# Nanobody mutants against thioredoxin

Target, thioredoxin (Amniota): MVKQIENKENFDSELKEAGEKLVVVNSSATWCKPCKMIKPFFHSFCEEYSGMIFIEVDVDDCQDVATTQDEMKYMPTFQFYKNGQKMSEVSGTNKEKLKSMNSSNCGSC

Starting nanobody binder, numbered sequentially along the chain: DVQLVESGGGLVQPGGSLRLSCAASGDSVSDLIMGWYRQAPGKQRELVATIRGRHYKEYADSVKGRFTISRDNAKNTVYLQMNSLRPEDTAVYYCNAKDQPYPYDLIDYWGQGTLVTVSS

Nothing was measured in a lab: both the structures and the effect of each mutation were computed predictions.

## 1. Positions 33 and 102

The binder was mutated from I to W at position 33 in CDR1 and from Y to M at position 102 in CDR3. I33 had rested against target W31, and Y102 had grazed target P34. Predicted binding was unchanged, so the starting design remained the parent. Binder W33 reached target M72 as well as W31, while M102 stayed marginal. The extra contact brought the pair no net benefit.

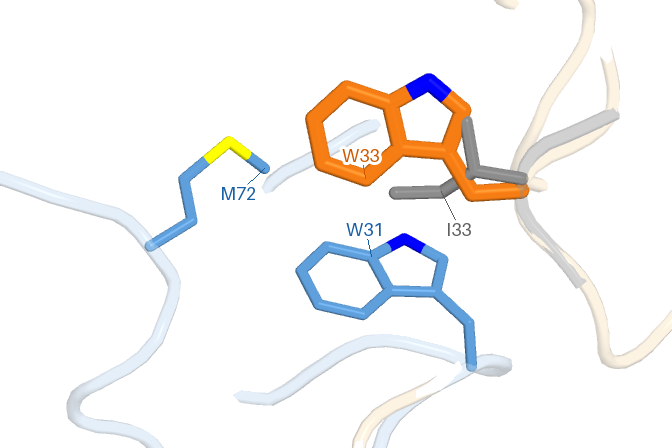
I to W at position 33 near target W31 and M72, with the old side chain gray, the new one orange and target residues blue. Dashes in these pictures mark polar contacts in a single prediction; only those that persist from model to model count as bonds in the text.

## 2. Position 106

Binder L106, a CDR3 residue lying against target W31, was changed to P. Predicted binding was greatly reduced, and the mutation was dropped. The model found no reliable docking arrangement. Proline restricts the backbone and has a short reach, so it may have both distorted the loop and uncovered the tryptophan.

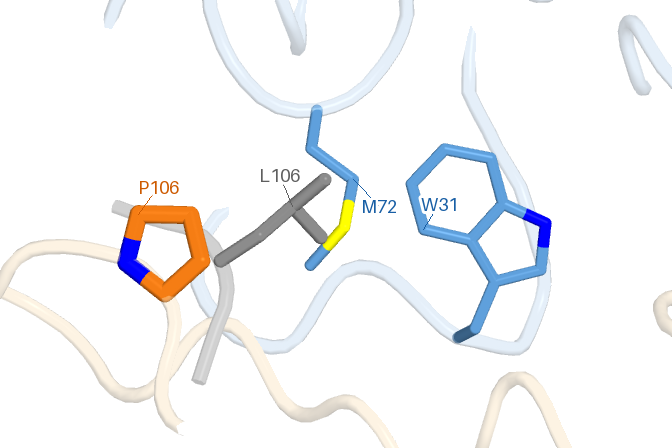
L to P at position 106, with target W31 and M72.

## 3. Position 32

This mutant changed L to R at binder position 32, a CDR1 site that had only brushed target W31. It scored far below the parent and was discarded. No dependable complex emerged. So slight a contact could not explain the loss, but the leucine may have been supporting the shape of the binder's own loop.

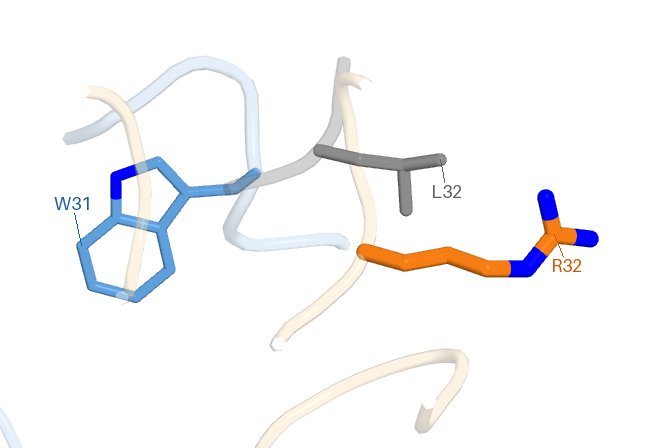
L to R at position 32, beside target W31.

## 4. Positions 52 and 99

The binder mutations were R to Y at position 52 in CDR2 and D to R at position 99 in CDR3. R52 had formed a salt bridge with target D60, and D99 another with target K33. The pair was predicted to be very harmful and was not kept. The mutant could not be placed with confidence. It gave up both charge pairs and would have set an arginine facing a lysine, though the blame could not be divided between the mutations.

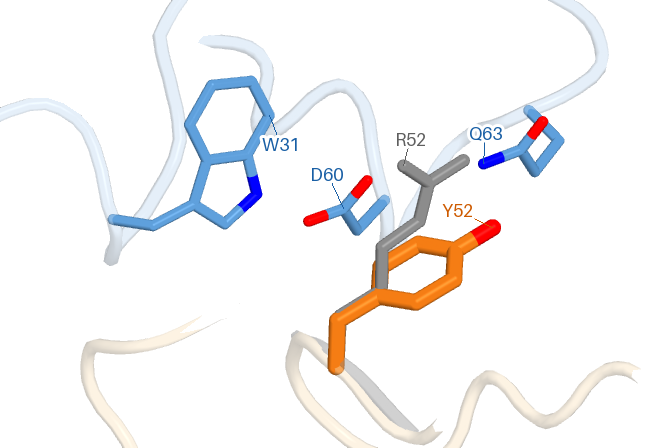
R to Y at position 52, overlaid on the parent's pose, with target W31, D60 and Q63.

## 5. Position 30

In binder CDR1, S was changed to D at position 30, where the serine had made a backbone hydrogen bond to target T30. The mutation was predicted to be harmless, and the parent stayed. Binder D30 hardly reached target T30, but neighboring D31 gained a backbone hydrogen bond to target K33. One bond may have compensated for the other.

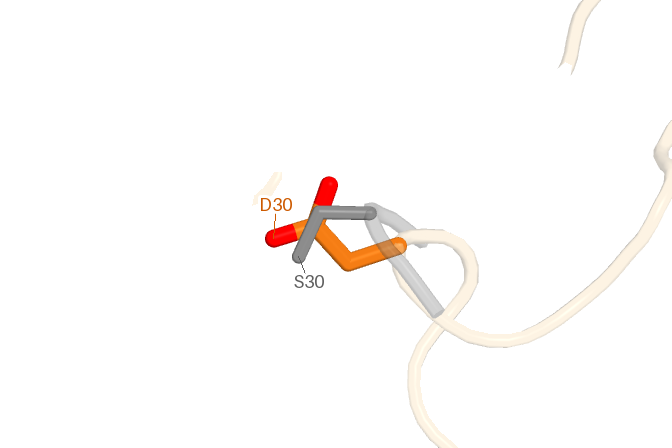
S to D at position 30, with no target residue close enough to be drawn.

## 6. Position 106

The binder's contact with target W31 was altered by changing L to F at position 106. Predicted binding was improved, and this mutant became the parent. F106 lay against both W31 and K73 of the target. Binder R52 also settled onto target W31, while binder Q100 lost its backbone hydrogen bond to that residue. The broad ring probably covered more nonpolar surface than leucine had, spanning the tryptophan and the lysine's hydrocarbon stem.

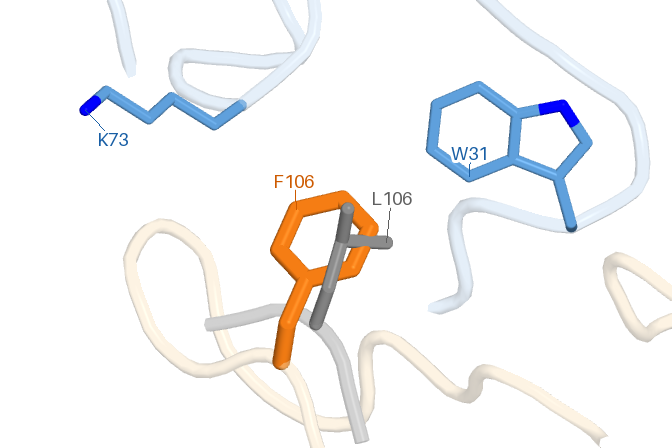
L to F at position 106, with target W31 and K73.

## 7. Positions 52 and 53

Binder CDR2 was changed from R to N at position 52 and from G to E at position 53. R52 had leaned on target W31 and formed a salt bridge with D60, while G53 had lightly touched target T30, W31 and D60. The mutant was a much poorer predicted binder and was set aside. Its docking was too uncertain to read contacts from. Removing a positive charge and adding a negative one beside the target's aspartates probably caused repulsion, although neither mutation was isolated.

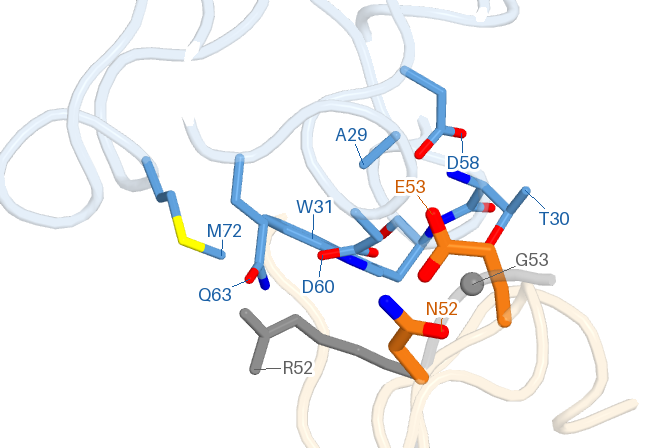
R to N at position 52 and G to E at position 53, overlaid on the parent's pose near target T30, W31, D58 and D60.

## 8. Positions 55 and 105

This mutant combined H to R at binder position 55 in CDR2 with D to E at position 105 in CDR3. Neither old residue had a consistent contact with the target. The pair was expected to enhance affinity and was carried forward in a new parent. Binder R55 just reached target D61, E105 still had no stable partner, and R52 gained contact with target M72. Extra positive charge near the target's acidic loop may have helped, but neither mutation could be credited alone.

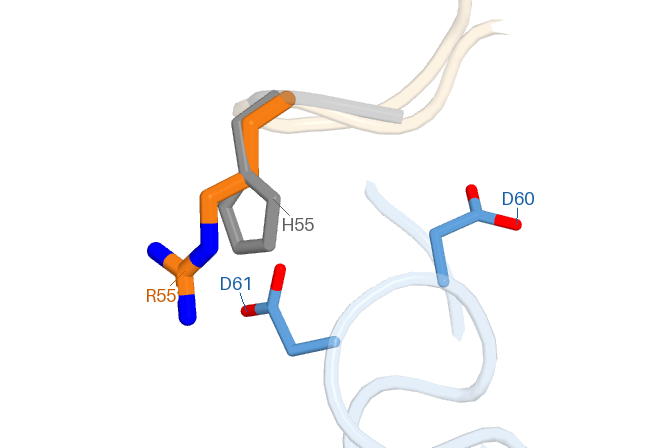
H to R at position 55, near target D60 and D61.

## 9. Position 53

Binder G53, which skimmed target T30, W31 and D60, was changed to Y. This was expected to reduce affinity sharply, so the glycine stayed. Y53 pressed against target T30 and D61, and binder Q100 and F106 picked up contacts. However, binder R52 lost target W31 and M72, and binder R54 lost its salt bridge with target D61. Together with mutant 7, this suggested that a sizeable side chain here disrupted the fit of CDR2.

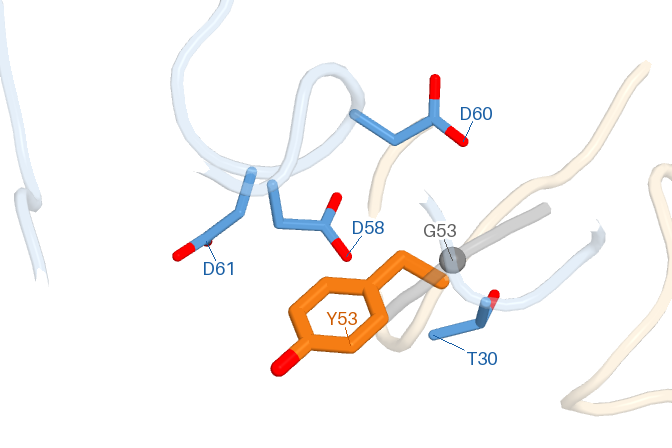
G to Y at position 53, with target T30, D58, D60 and D61.

## 10. Position 56

At binder position 56 in CDR2, Y was changed to T, replacing a ring that had rested on target D60 and Q63. The mutant scored below the parent and was not retained. T56 made a hydrogen bond to the backbone of target D60, and contact with target M72 passed from binder R52 to F106. The new bond apparently did not make up for the surface the ring had covered.

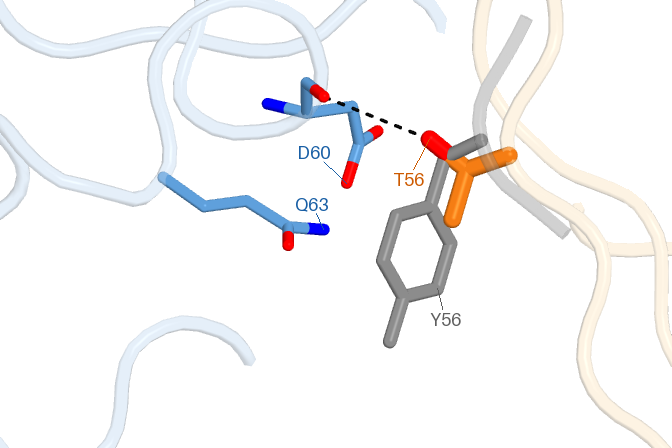
Y to T at position 56, with target D60 and Q63.

## 11. Position 104

Binder Y104 in CDR3, which in this parent lay against target Y74, was changed to Q. Predicted binding held level, and the parent was kept. Q104 preserved the contact with target Y74 and formed a backbone-to-backbone hydrogen bond with target K73. A long polar side chain seemed able to stand in for the ring.

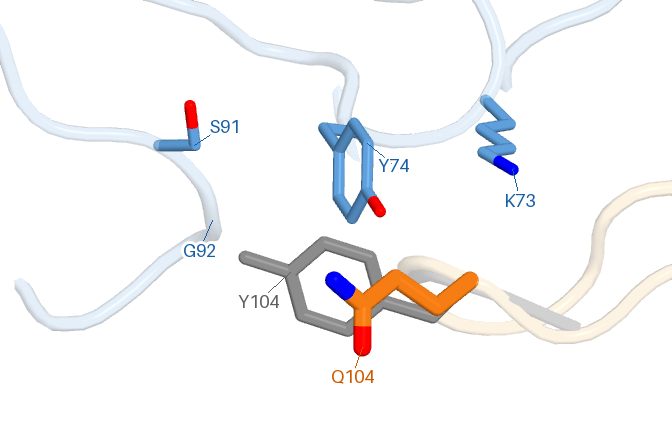
Y to Q at position 104, with target K73, Y74, S91 and G92.

## 12. Position 102

The mutation was Y to I at binder position 102, which had only glancing contact with target P34. It was predicted to be harmless and was not adopted. I102 was just as peripheral, suggesting that the tyrosine had contributed little.

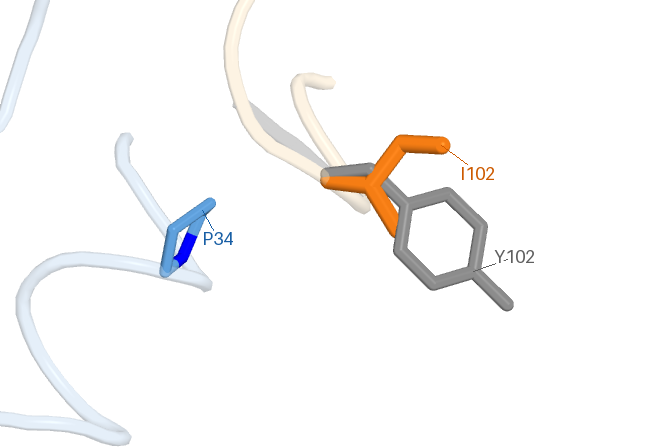
Y to I at position 102, beside target P34.

## 13. Positions 32 and 100

The binder was changed from L to W at position 32 and from Q to I at position 100 in CDR3. L32 had brushed target W31 and K33. Q100 had rested on target P34 and shared a backbone hydrogen bond with target K33. Predicted binding fell steeply, and both mutations were dropped.

Binder W32 remained marginal, and I100 traded the glutamine's contacts for target W31. Binder D27 and R54 lost their salt bridges to target K33 and D61, and F106 came off target W31. Losses across all three CDRs suggested a shifted fit, which either mutation could have caused.

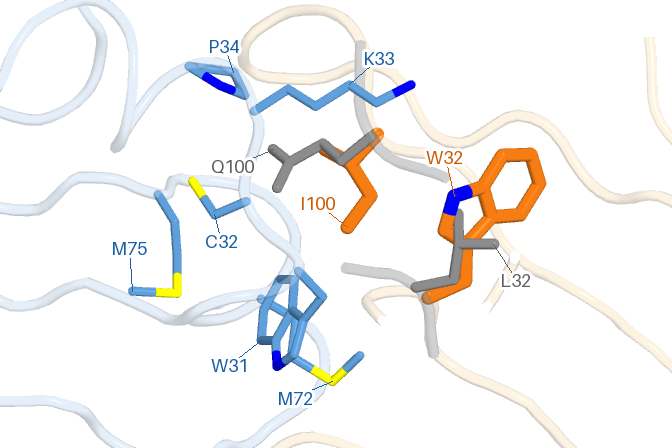
Q to I at position 100 and L to W at position 32, with target W31, C32, K33 and P34.

## 14. Positions 102 and 104

Binder CDR3 was changed from Y to P at position 102 and from Y to F at position 104. Y102 had grazed target P34, and Y104 had lain against target Y74. This was a poorer predicted binder, so the parent stood. P102 met target P34 and M37, and F104 met target Y74, M75 and G92, but binder P103 lost its hold on target P34. The added proline may have reshaped the loop, or the missing hydroxyl at 104 may have mattered.

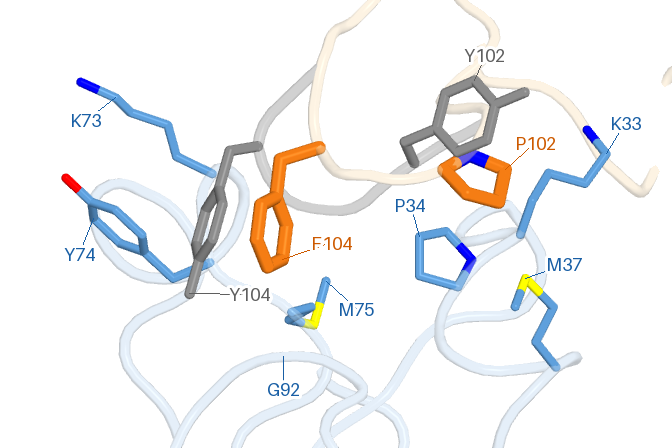
Y to F at position 104 and Y to P at position 102, with target P34, M37, Y74, M75 and G92.

## 15. Position 33

Binder I33, seated against target W31, was changed to F. The mutation was predicted to be strongly harmful and was rejected. F33 still touched target W31, binder Q100 gained target C32, and binder R52 lost target M72. These small shifts did not explain the drop. Nor did bulk alone, since the larger tryptophan had been tolerated in mutant 1, albeit in an earlier parent and alongside another mutation.

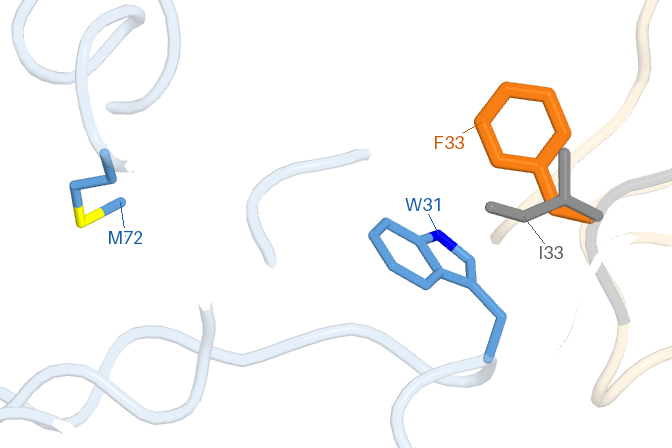
I to F at position 33, with target W31 and M72.

## 16. Position 56

This mutant changed Y to F at binder position 56, removing the hydroxyl from the ring that covered target D60 and Q63. Predicted binding was unchanged, and the tyrosine stayed. F56 kept both contacts. Set beside the threonine of mutant 10, this suggested that the ring mattered and the hydroxyl was dispensable.

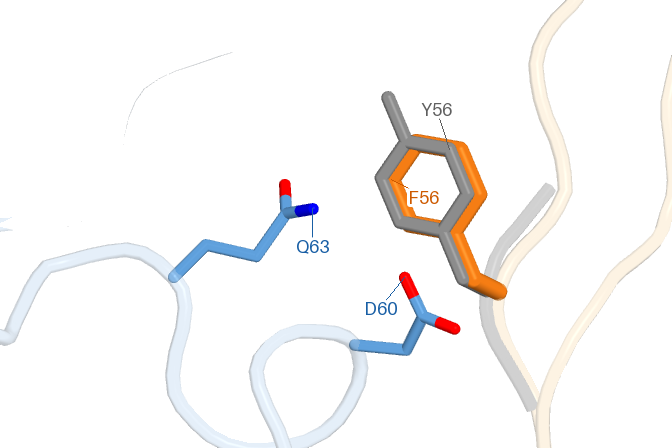
Y to F at position 56, with target D60 and Q63.

## 17. Position 102

Binder Y102, at the fringe of target P34, was changed to W. The mutant scored about level with the parent and did not replace it. Even this larger ring hardly met target P34, although binder F106 gained target M72. Like M and I before it, W probably sat too far out to matter.

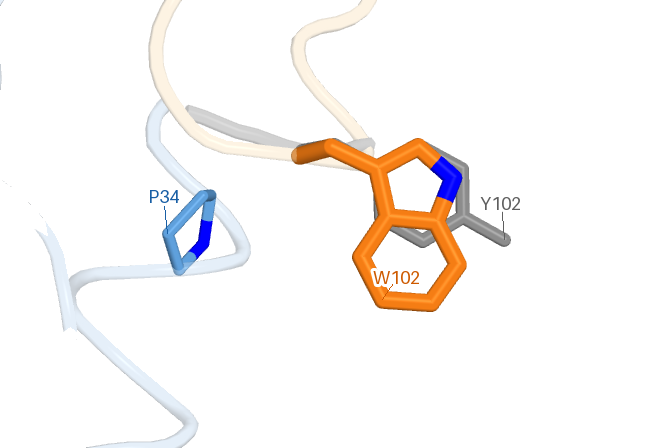
Y to W at position 102, beside target P34.

## 18. Position 100

The binder was mutated from Q to F at position 100, where glutamine had touched target P34 and hydrogen-bonded to the backbone of target K33. Predicted binding was improved, making this the new parent. F100 kept the backbone bond and nestled among target W31, C32, P34, K73 and M75, while binder F106 gained target M72. The ring probably filled a largely nonpolar hollow that glutamine had left partly empty.

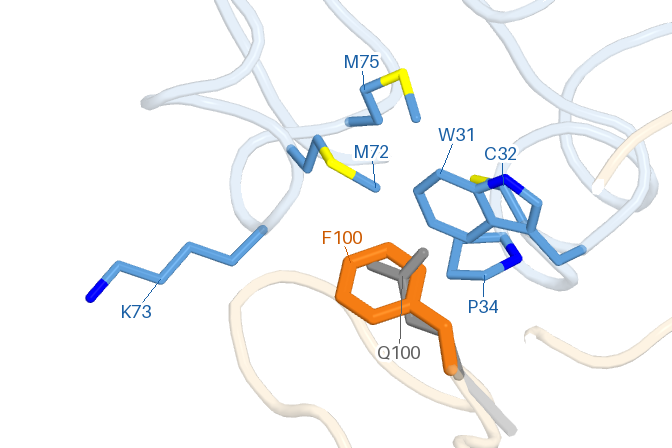
Q to F at position 100, with target W31, C32, P34, M72, K73 and M75.

## 19. Position 100

Binder F100 was changed to P, replacing the residue that sat among target W31, C32, P34, K73 and M75 and bonded to the K33 backbone. The mutant scored far below the parent, so the phenylalanine stayed. P100 retained only target W31. Proline was probably too small for the hollow, and its lack of a backbone NH may explain the missing hydrogen bond.

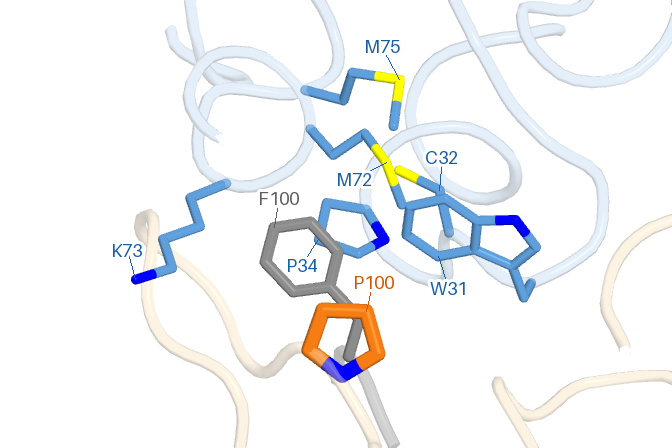
F to P at position 100, with target W31, C32, P34, M72, K73 and M75.

## Best design and what the target favored

Mutant 18 was the best overall, a far better predicted binder than the start, with a confidently modelled interface. It carried H to R at position 55, Q to F at 100, D to E at 105 and L to F at 106.

Final sequence: DVQLVESGGGLVQPGGSLRLSCAASGDSVSDLIMGWYRQAPGKQRELVATIRGRRYKEYADSVKGRFTISRDNAKNTVYLQMNSLRPEDTAVYYCNAKDFPYPYEFIDYWGQGTLVTVSS

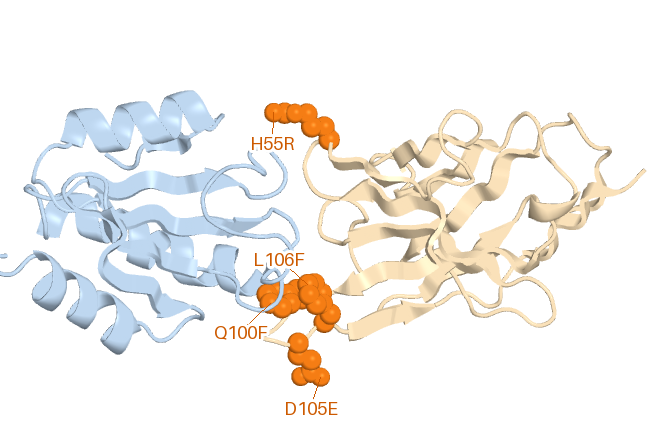
The whole final complex, with the target pale blue, the binder pale orange and side chains that differ from the start as orange spheres.

The predictions favored nonpolar cover around target W31, supplied by binder I33, F100 and F106. Phenylalanine at 100 and at 106 each improved predicted binding on its own. Binder P103 continued the cover over target P34 and G92.

Around this center, the favored designs kept complementary charges. Binder R52 and R54 paired with target D60 and D61, binder D27 and D99 with target K33, and binder D31 with target K36. These pairs were never tested by single mutations. Binder position 56 preferred an aromatic ring, 104 accepted Y or Q against target Y74, 30 accepted S or D, and 102 tolerated M, I or W.

The predictions argued for keeping binder L32, R52 and G53, and for avoiding F at 33, T at 56 and P at 100 or 106. New contacts were not enough when they came at the expense of established ones.